The target is an HP domain-containing protein from Mesangiospermae.

Target sequence: MNGEDFATKSTAEVIECDSQSTFTYEQLRAKSENPVTGIDFKRREAYLSAEEFEAVLGMSKETFYKIPKWKQDMMKKKVDLF

Starting antibody Fv, numbered sequentially along each chain: VH: QVQLQESGPGLVKPSETLSLTCTVSGGSVDTFRALWGWIRQPPGKGLEWIGSILLAGTPYYNPSLKSRVTISVDTSKNQFSLKMNSMTAADTAVYYCAREPPYLDDSDGPIANTGFDYWGQGTLVTVSS VL: QSALTQPPSVSGAPGQRVAISCTGSSALIGAGSSVHWYQQLPRTAPKLLIYGNSYRPSGVPDRFSGSQSGTSASLVITGLQPEDEADYFCQSSDEEKPLDVFGTGTKVTVL

Computed backbone of the complex, before any changes:
């Protein structure tokens, strides 16, 4: 949010604060027809609501992030969020 | 409740391919969030992870074995399999299949990163001419 | 890094306390890591004994406990019983590389 004007004049819009932003699974999946922009594409899953995160990944965010990183990536790739 | 059982030949000639199958009962290999692994143990020695697979995902292999190992899943038979090429006497071991669940339930809630909670009984594979 | 080192053997009399160490690189044992422990009775498959550093699966007695600090983990057996005579292995996953590593193993002897 602090850099809201640095690149937004000609290339983009004010980047939303990503700490509270949520998007649907369909908006976030890597092969989406209308992909969301302005997010950290390395952590697409972090933008899911708690309910949808558990529906898609089968566990809560708290549980998921305790898995070793390479196993997290394996699971994210399976559901098109990597 | 979940049970795993290895099957395959107990004797393999040098340079040939080992093929093992793990049959899952009391549960489904189609458990989306579980990892299915192969581990081996040379007689009198320690355990070595060979590789793991998430259903319909990319298998991951021990780098020391990766060039000659393939792990696959057959959901219609509720099985997953190991193939290992170019067997040598050093590959003589008991071979185990095992499951790693995504989490286990505890009184403190679900706990991720659990290791392998169910193992097959193991099958001895001897590599000899 | 690619090794988890355990003492080859430990021993104790019935009722005593024994401890088994498991040491490795920070990629295997460190902040945020999880160390698991397996008991392997003679000619049997390994059995999950401790997971996630300190949790016990259902059916594992509370005389088995685990802990992790720094680049080391420990399995402690109190009230040692004859049936505890077995091989014990630690195990961890590398945080970044696709690698699961088992420890070198420790034989527990009950005197």
């Amino acid at each position: 949010m602090n850099g809201e004007d640095f690149a937004t004049k000609s290339t983009a819009e004010v980047i939303e604060c990503d700490s509270q932003s949520t998007f649907t699974y369909e908006q976030l999946r890597a092969k989406s027809e209308n992909p969301v922009t302005g997010i950290d594409f390395k952590r697409r899953e972090a933008y899911l609501s708690a309910e949808e995160f558990e529906a898609v990944l089968g566990m809560s965010k708290e549980t998921f992030y305790k898995i070793p990183k390479w196993k997290q990536d394996m699971m994210k790739k399976k559901v098109d969020l990597f | 409740q979940v049970q795993l059982q290895e099957s395959g030949p107990g004797l393999v000639k040098p340079s040939e391919t080992l093929s093992l199958t793990c049959t899952v009962s009391g549960g489904s290999v189609d458990t989306f969030r579980a990892l299915w692994g192969w581990i081996r143990q040379p007689p009198g020695k320690g355990l070595e992870w060979i590789g793991s697979i998430l259903l319909a995902g990319t298998p991951y292999y021990n780098p020391s074995l990766k060039s000659r190992v393939t792990i696959s899943v057959d959901t219609s038979k509720n099985q997953f399999s190991l193939k290992m090429n170019s067997m040598t006497a050093a590959d003589t071991a008991v071979y185990y299949c095992a499951r790693e669940p995504p989490y286990l339930d505890d009184s403190d809630g679900p706990i991720a990163n659990t290791g392998f909670d169910y193992w097959g009984q193991g099958t001895l594979v001897t590599v000899s001419s | 890094q690619s090794a988890l080192t355990q003492p080859p053997s430990v021993s104790g009399a019935p009722g005593q306390r024994v401890a088994i160490s498991c040491t490795g690189s920070s990629a295997l044992i460190g902040a945020g890591s999880s160390v698991h422990w397996y008991q392997q009775l003679p000619r049997t498959a390994p059995k999950l004994l401790i997971y996630g550093n300190s949790y016990r699966p259902s059916g594992v007695p509370d005389r088995f406990s685990g802990s992790q600090s720094g680049t080391s983990a420990s399995l402690v057996i109190t009230g040692l019983q004859p049936e505890d005579e077995a091989d014990y292995f630690c195990q961890s996953s590398d945080e970044e590389k696709p690698l699961d590593v088992f420890g070198t193993g420790t034989k527990v002897t009950v005197l």

Every structure and effect below comes from a model's prediction of the interface, not from measurement.

Problem: The starting design is the first template, meaning the best design so far. What does heavy N113Q, in CDR-H3, do?

Solution: Computed binding goes up. Asn113 packs against target Pro68. Gln113 keeps that contact and adds a hydrogen bond to the backbone of target Lys66, probably because its amide reaches farther. Other contacts shift too, with heavy Pro102 meeting target Met59. This mutant becomes the template.

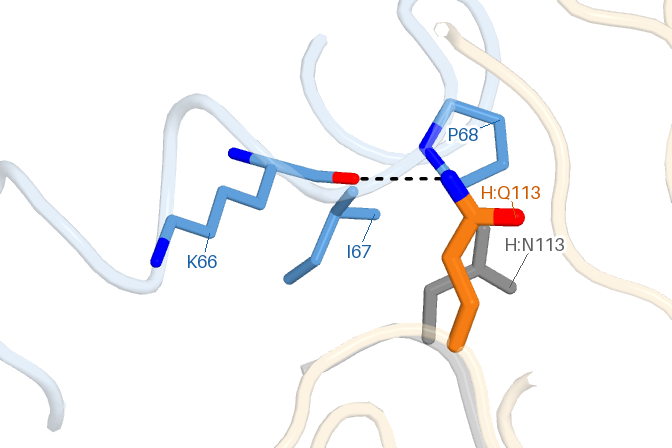
Heavy N113Q near target Lys66, Ile67 and Pro68, with the old side chain gray, the new one orange and target residues blue. Here and below, any dashes link polar atoms that lie close in one sampled model; the text follows the consensus of the predictions, so the two can differ.

Problem: What follows from heavy A112P, next door?

Solution: Computed binding holds steady. Alanine and proline both rest against target Lys66, so the ring appears to fit without adding anything. The template keeps alanine.

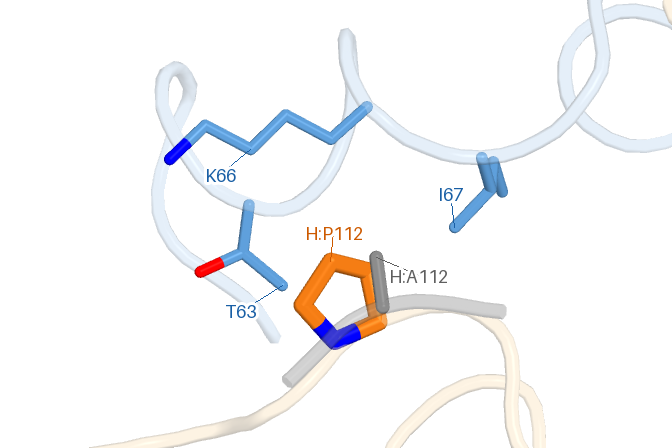
Heavy A112P beside target Thr63, Lys66 and Ile67.

Problem: How does heavy G57S, in CDR-H2, fare?

Solution: There is no real change in computed binding. Glycine only grazes target Lys78, and serine only grazes target Met74. The template stands.

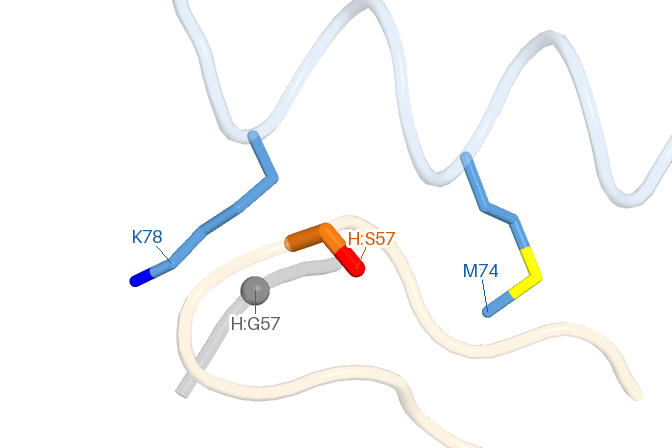
Heavy G57S near target Met74 and Lys78.

Problem: And heavy A56V, in the same loop?

Solution: Computed binding stays level. Alanine hardly reaches target Lys78, whereas the valine's backbone forms a hydrogen bond to it. The new bond brings no evident benefit, and the mutation is not kept.

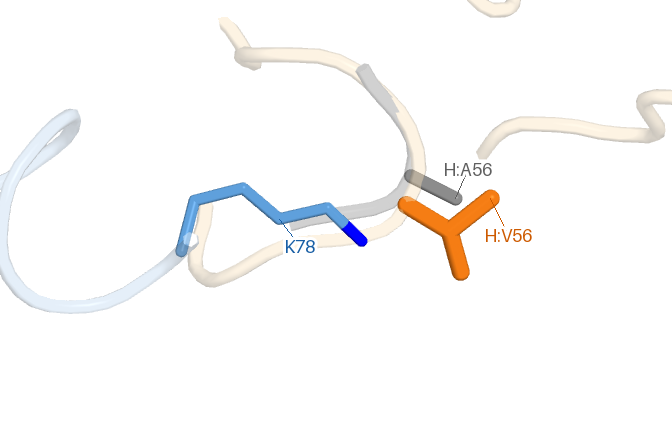
Heavy A56V with target Lys78.

Problem: What happens with heavy L54S+L55F, also in CDR-H2?

Solution: Computed binding goes down sharply. In the template, Leu54 lies against target Met74 and Met75, and Leu55 against target Lys78. The mutant cannot be placed reliably, so its contacts are unknown. Lost hydrophobic packing or added bulk could be responsible, and both mutations are dropped.

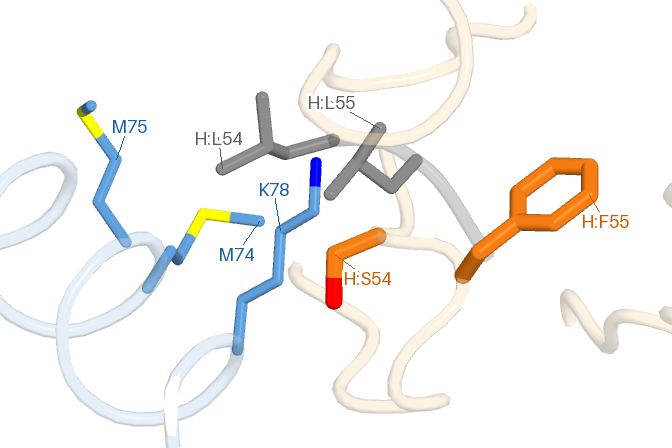
Heavy L54S+L55F with target Met74, Met75 and Lys78.

Problem: What does heavy L55D do?

Solution: It leaves computed binding about where it was. Aspartate packs against target Lys78 as leucine does, without forming a salt bridge. The position evidently does not need a hydrophobic side chain. The template is unchanged.

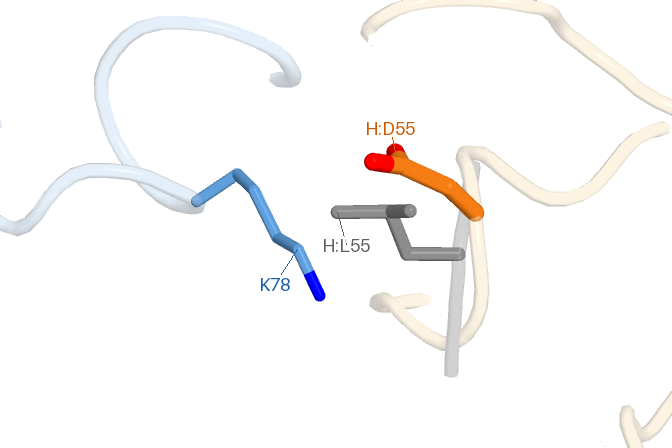
Heavy L55D near target Lys78, with the old binder laid onto the new pose.

Problem: What is the effect of light D94W, in CDR-L3?

Solution: Computed binding goes down a long way. Asp94 hydrogen-bonds to target Trp70 through its backbone, and the mutant has no dependable pose. Tryptophan has the same backbone atoms, so its bulk or the loss of aspartate may disturb the loop's shape. Asp94 stays.

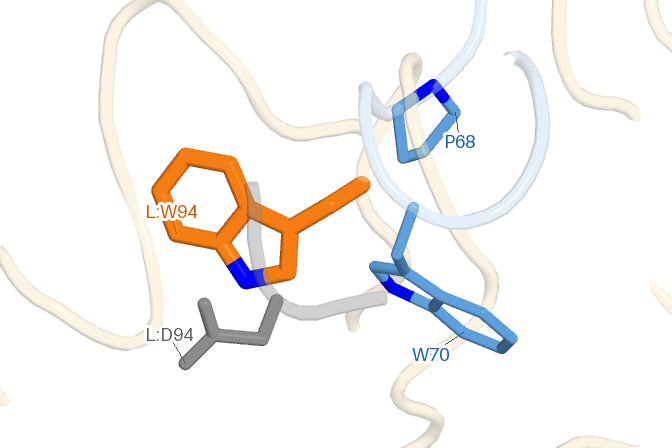
Light D94W near target Pro68 and Trp70, with the mutant laid onto the earlier design's pose.

Problem: How does heavy L55D+Y60P, both in CDR-H2, compare with the template?

Solution: Up goes computed binding. Pro60 packs against target Trp70 and Met74 as tyrosine does, though the hydrogen bond to target Lys77 is lost. Asp55 now only brushes target Lys78, which gains a salt bridge with heavy Asp30. Since L55D alone is neutral, the gain probably comes from proline or from the pairing, perhaps through a subtly different fit. Both mutations enter the template.

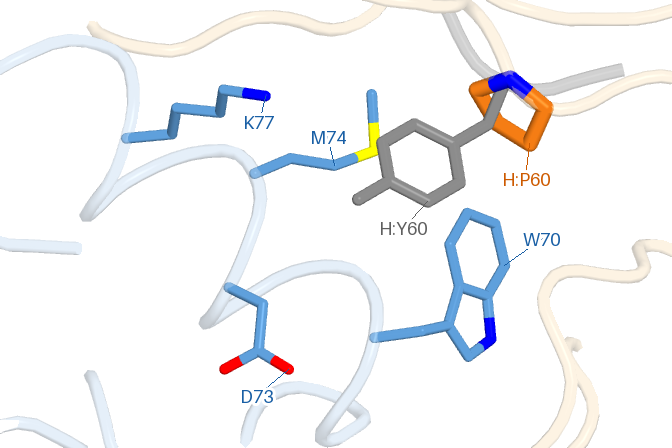
Heavy Y60P with target Trp70, Asp73, Met74 and Lys77.

Problem: What does heavy L54S do by itself?

Solution: Computed binding goes down steeply. Leu54 covers Met74, Met75 and Lys78 on a target helix, while serine scarcely reaches Lys78. The heavy Asp30 salt bridge and heavy Leu35's contact with target Met74 also disappear. A small polar group seems unable to cover the methionines, which could also explain the L54S+L55F result. Leucine stays.

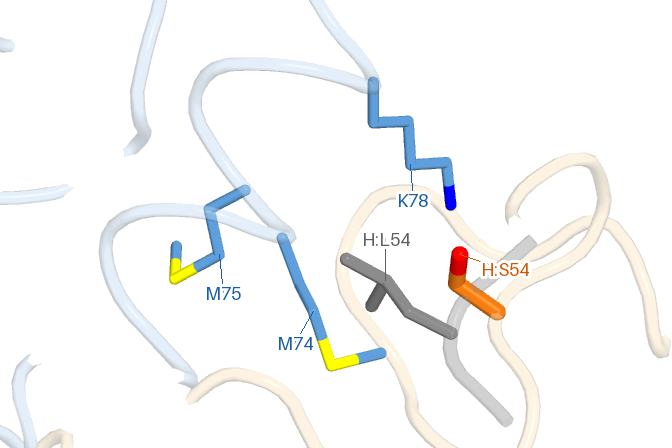
Heavy L54S facing target Met74, Met75 and Lys78.

Problem: What comes of light E96D, in CDR-L3?

Solution: Computed binding hardly moves. Glutamate skims target Lys69 and Trp70, and the shorter aspartate skims only Trp70. Length seems to matter little at this fringe, and the template keeps glutamate.

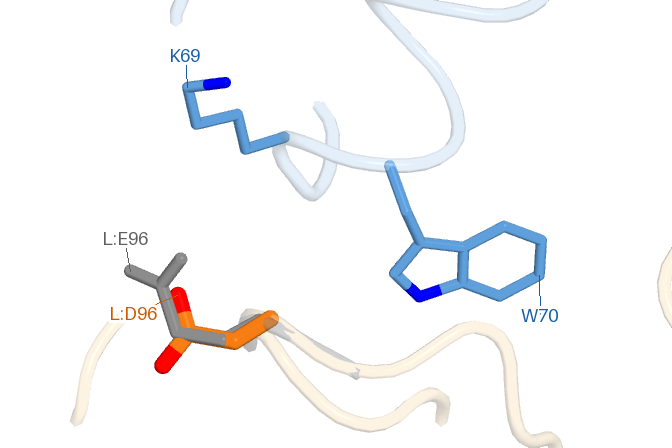
Light E96D near target Lys69 and Trp70.

Problem: How about light L99Y+D100A, farther along that loop?

Solution: Computed binding goes down. Leu99 makes only slight contact with target Trp70, while Asp100 packs against it and forms a salt bridge with target Lys71. Neither replacement keeps a stable contact, and light Ser93 loses its hydrogen bond to Lys71. Weaker polar support for that lysine is a plausible cause, but neither mutation is tested alone. Both are discarded.

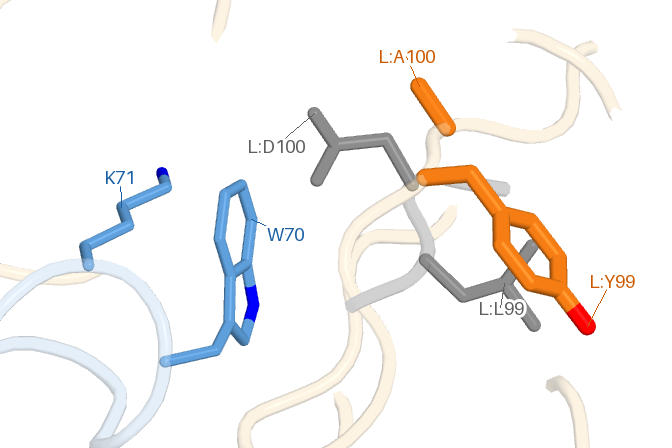
Light L99Y+D100A with target Trp70 and Lys71.

Problem: What does heavy L54K do?

Solution: Computed binding goes down by a wide margin, and no trustworthy pose emerges. Lysine is long enough to replace leucine, but would bring a positive charge to target Met74, Met75 and Lys78. Taken with serine, this suggests that the site needs hydrophobic bulk. The template retains Leu54.

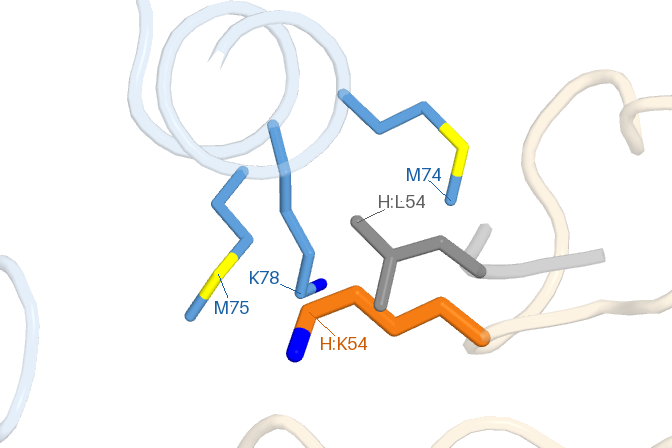
Heavy L54K with target Met74, Met75 and Lys78.

Problem: What is the result of heavy A112V, in CDR-H3?

Solution: This sends computed binding down. Alanine touches target Lys66, but valine has no consistent contact, and heavy Pro102 shifts from target Met59 to Ile67. Since proline is tolerated here, valine's branching beside the backbone is a likelier cause than size alone. Alanine remains.

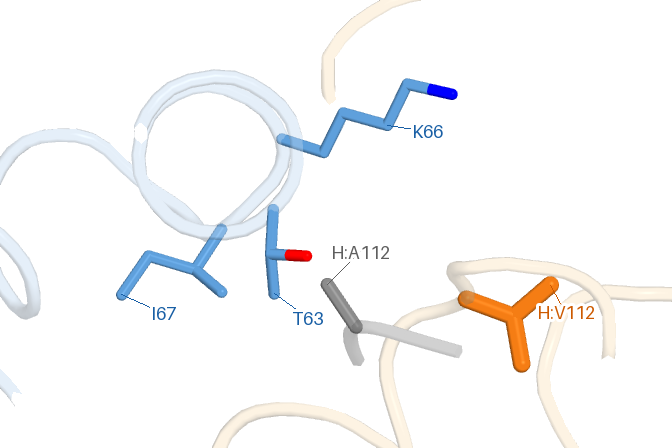
Heavy A112V near target Thr63, Lys66 and Ile67.

Problem: How does heavy F32L, in CDR-H1, perform?

Solution: With this mutation, computed binding goes up. In the current template, Phe32 has no lasting contact with the target. Leu32 packs against target Leu57, Met75, Lys78 and Val79, a largely hydrophobic patch that a smaller, more flexible side chain presumably fits better than a flat ring. This mutant becomes the template.

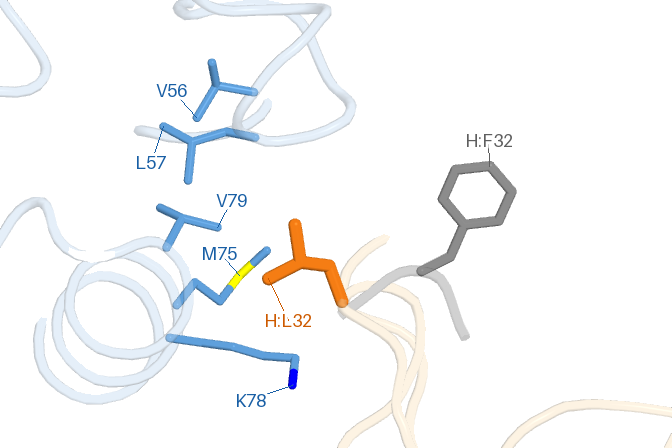
Heavy F32L with target Val56, Leu57, Met75, Lys78 and Val79.

Problem: What happens with heavy Q113L?

Solution: Computed binding goes down. Leucine keeps the packing on target Pro68 and reaches target Lys71, but cannot make glutamine's hydrogen bond to the target Lys66 backbone. Asparagine also lacks that bond, which supports the inference that it matters. Gln113 is retained.

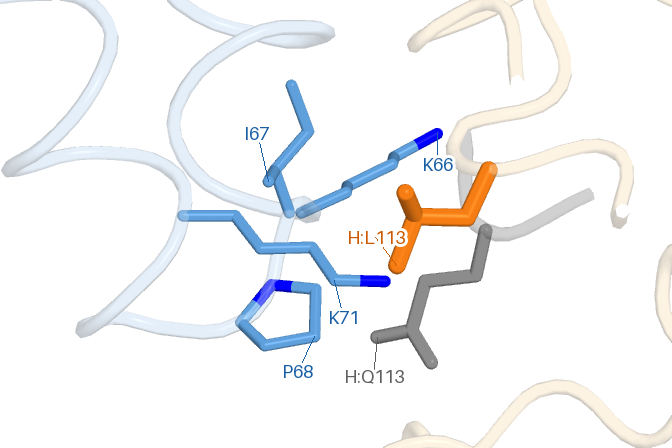
Heavy Q113L with target Lys66, Ile67, Pro68 and Lys71.

Problem: What does heavy P102V, in CDR-H3, do?

Solution: Computed binding is essentially unchanged. Both residues pack against target Met75, with valine trading target Met59 for Ile67. Heavy Tyr103 loses its hydrogen bond to the target Gly58 backbone, and light Asp100 its salt bridge with target Lys71. New packing by heavy Leu35 and Ala112 may compensate, so that salt bridge need not be indispensable. The template keeps proline.

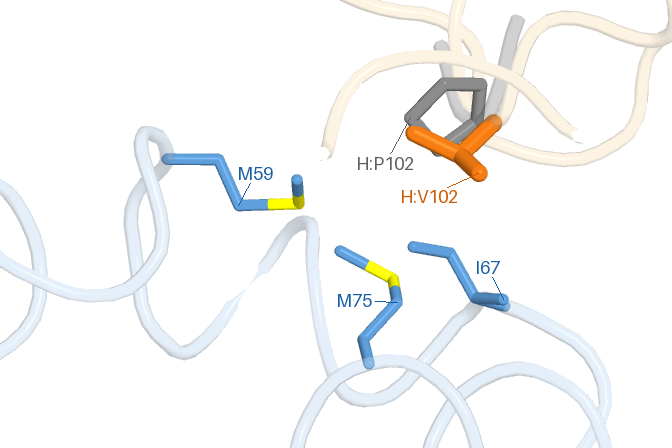
Heavy P102V with target Met59, Ile67 and Met75.

The best design carries heavy F32L+L55D+Y60P+N113Q and the original light chain. Its computed binding is far above that of the start, and its interface is predicted with confidence.

Final sequence: VH: QVQLQESGPGLVKPSETLSLTCTVSGGSVDTLRALWGWIRQPPGKGLEWIGSILDAGTPPYNPSLKSRVTISVDTSKNQFSLKMNSMTAADTAVYYCAREPPYLDDSDGPIAQTGFDYWGQGTLVTVSS VL: QSALTQPPSVSGAPGQRVAISCTGSSALIGAGSSVHWYQQLPRTAPKLLIYGNSYRPSGVPDRFSGSQSGTSASLVITGLQPEDEADYFCQSSDEEKPLDVFGTGTKVTVL

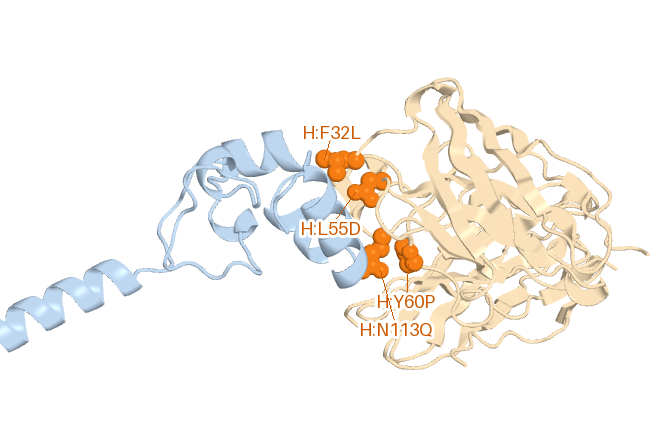
The whole final complex, with the target pale blue, the binder pale orange and side chains that differ from the start as orange spheres.

The predictions favor well-fitted hydrophobic side chains against the target helix bearing Met74, Met75, Lys78 and Val79. Leucine suits heavy positions 32 and 54, and heavy Leu35 and Pro60 add packing on Met74, with the proline tested only alongside Asp55. At the target's Lys66 to Pro68 stretch, they favor glutamine at heavy 113, which reaches the backbone, and alanine or proline at heavy 112.

In the modelled complex, CDR-L3 holds target Trp70 through backbone hydrogen bonds from light Asp94 and Lys97 and packing from light Pro98. Acidic residues meet the target's lysines: heavy Glu100 and light Asp100 pair with Lys71, and heavy Asp30 with Lys78. Heavy positions 55 to 57, heavy 102 and light 96 tolerate the single changes tried.

The predictions argue against a small polar or positively charged residue at heavy 54, tryptophan at light 94, valine at heavy 112, leucine at heavy 113, and the light L99Y+D100A pair.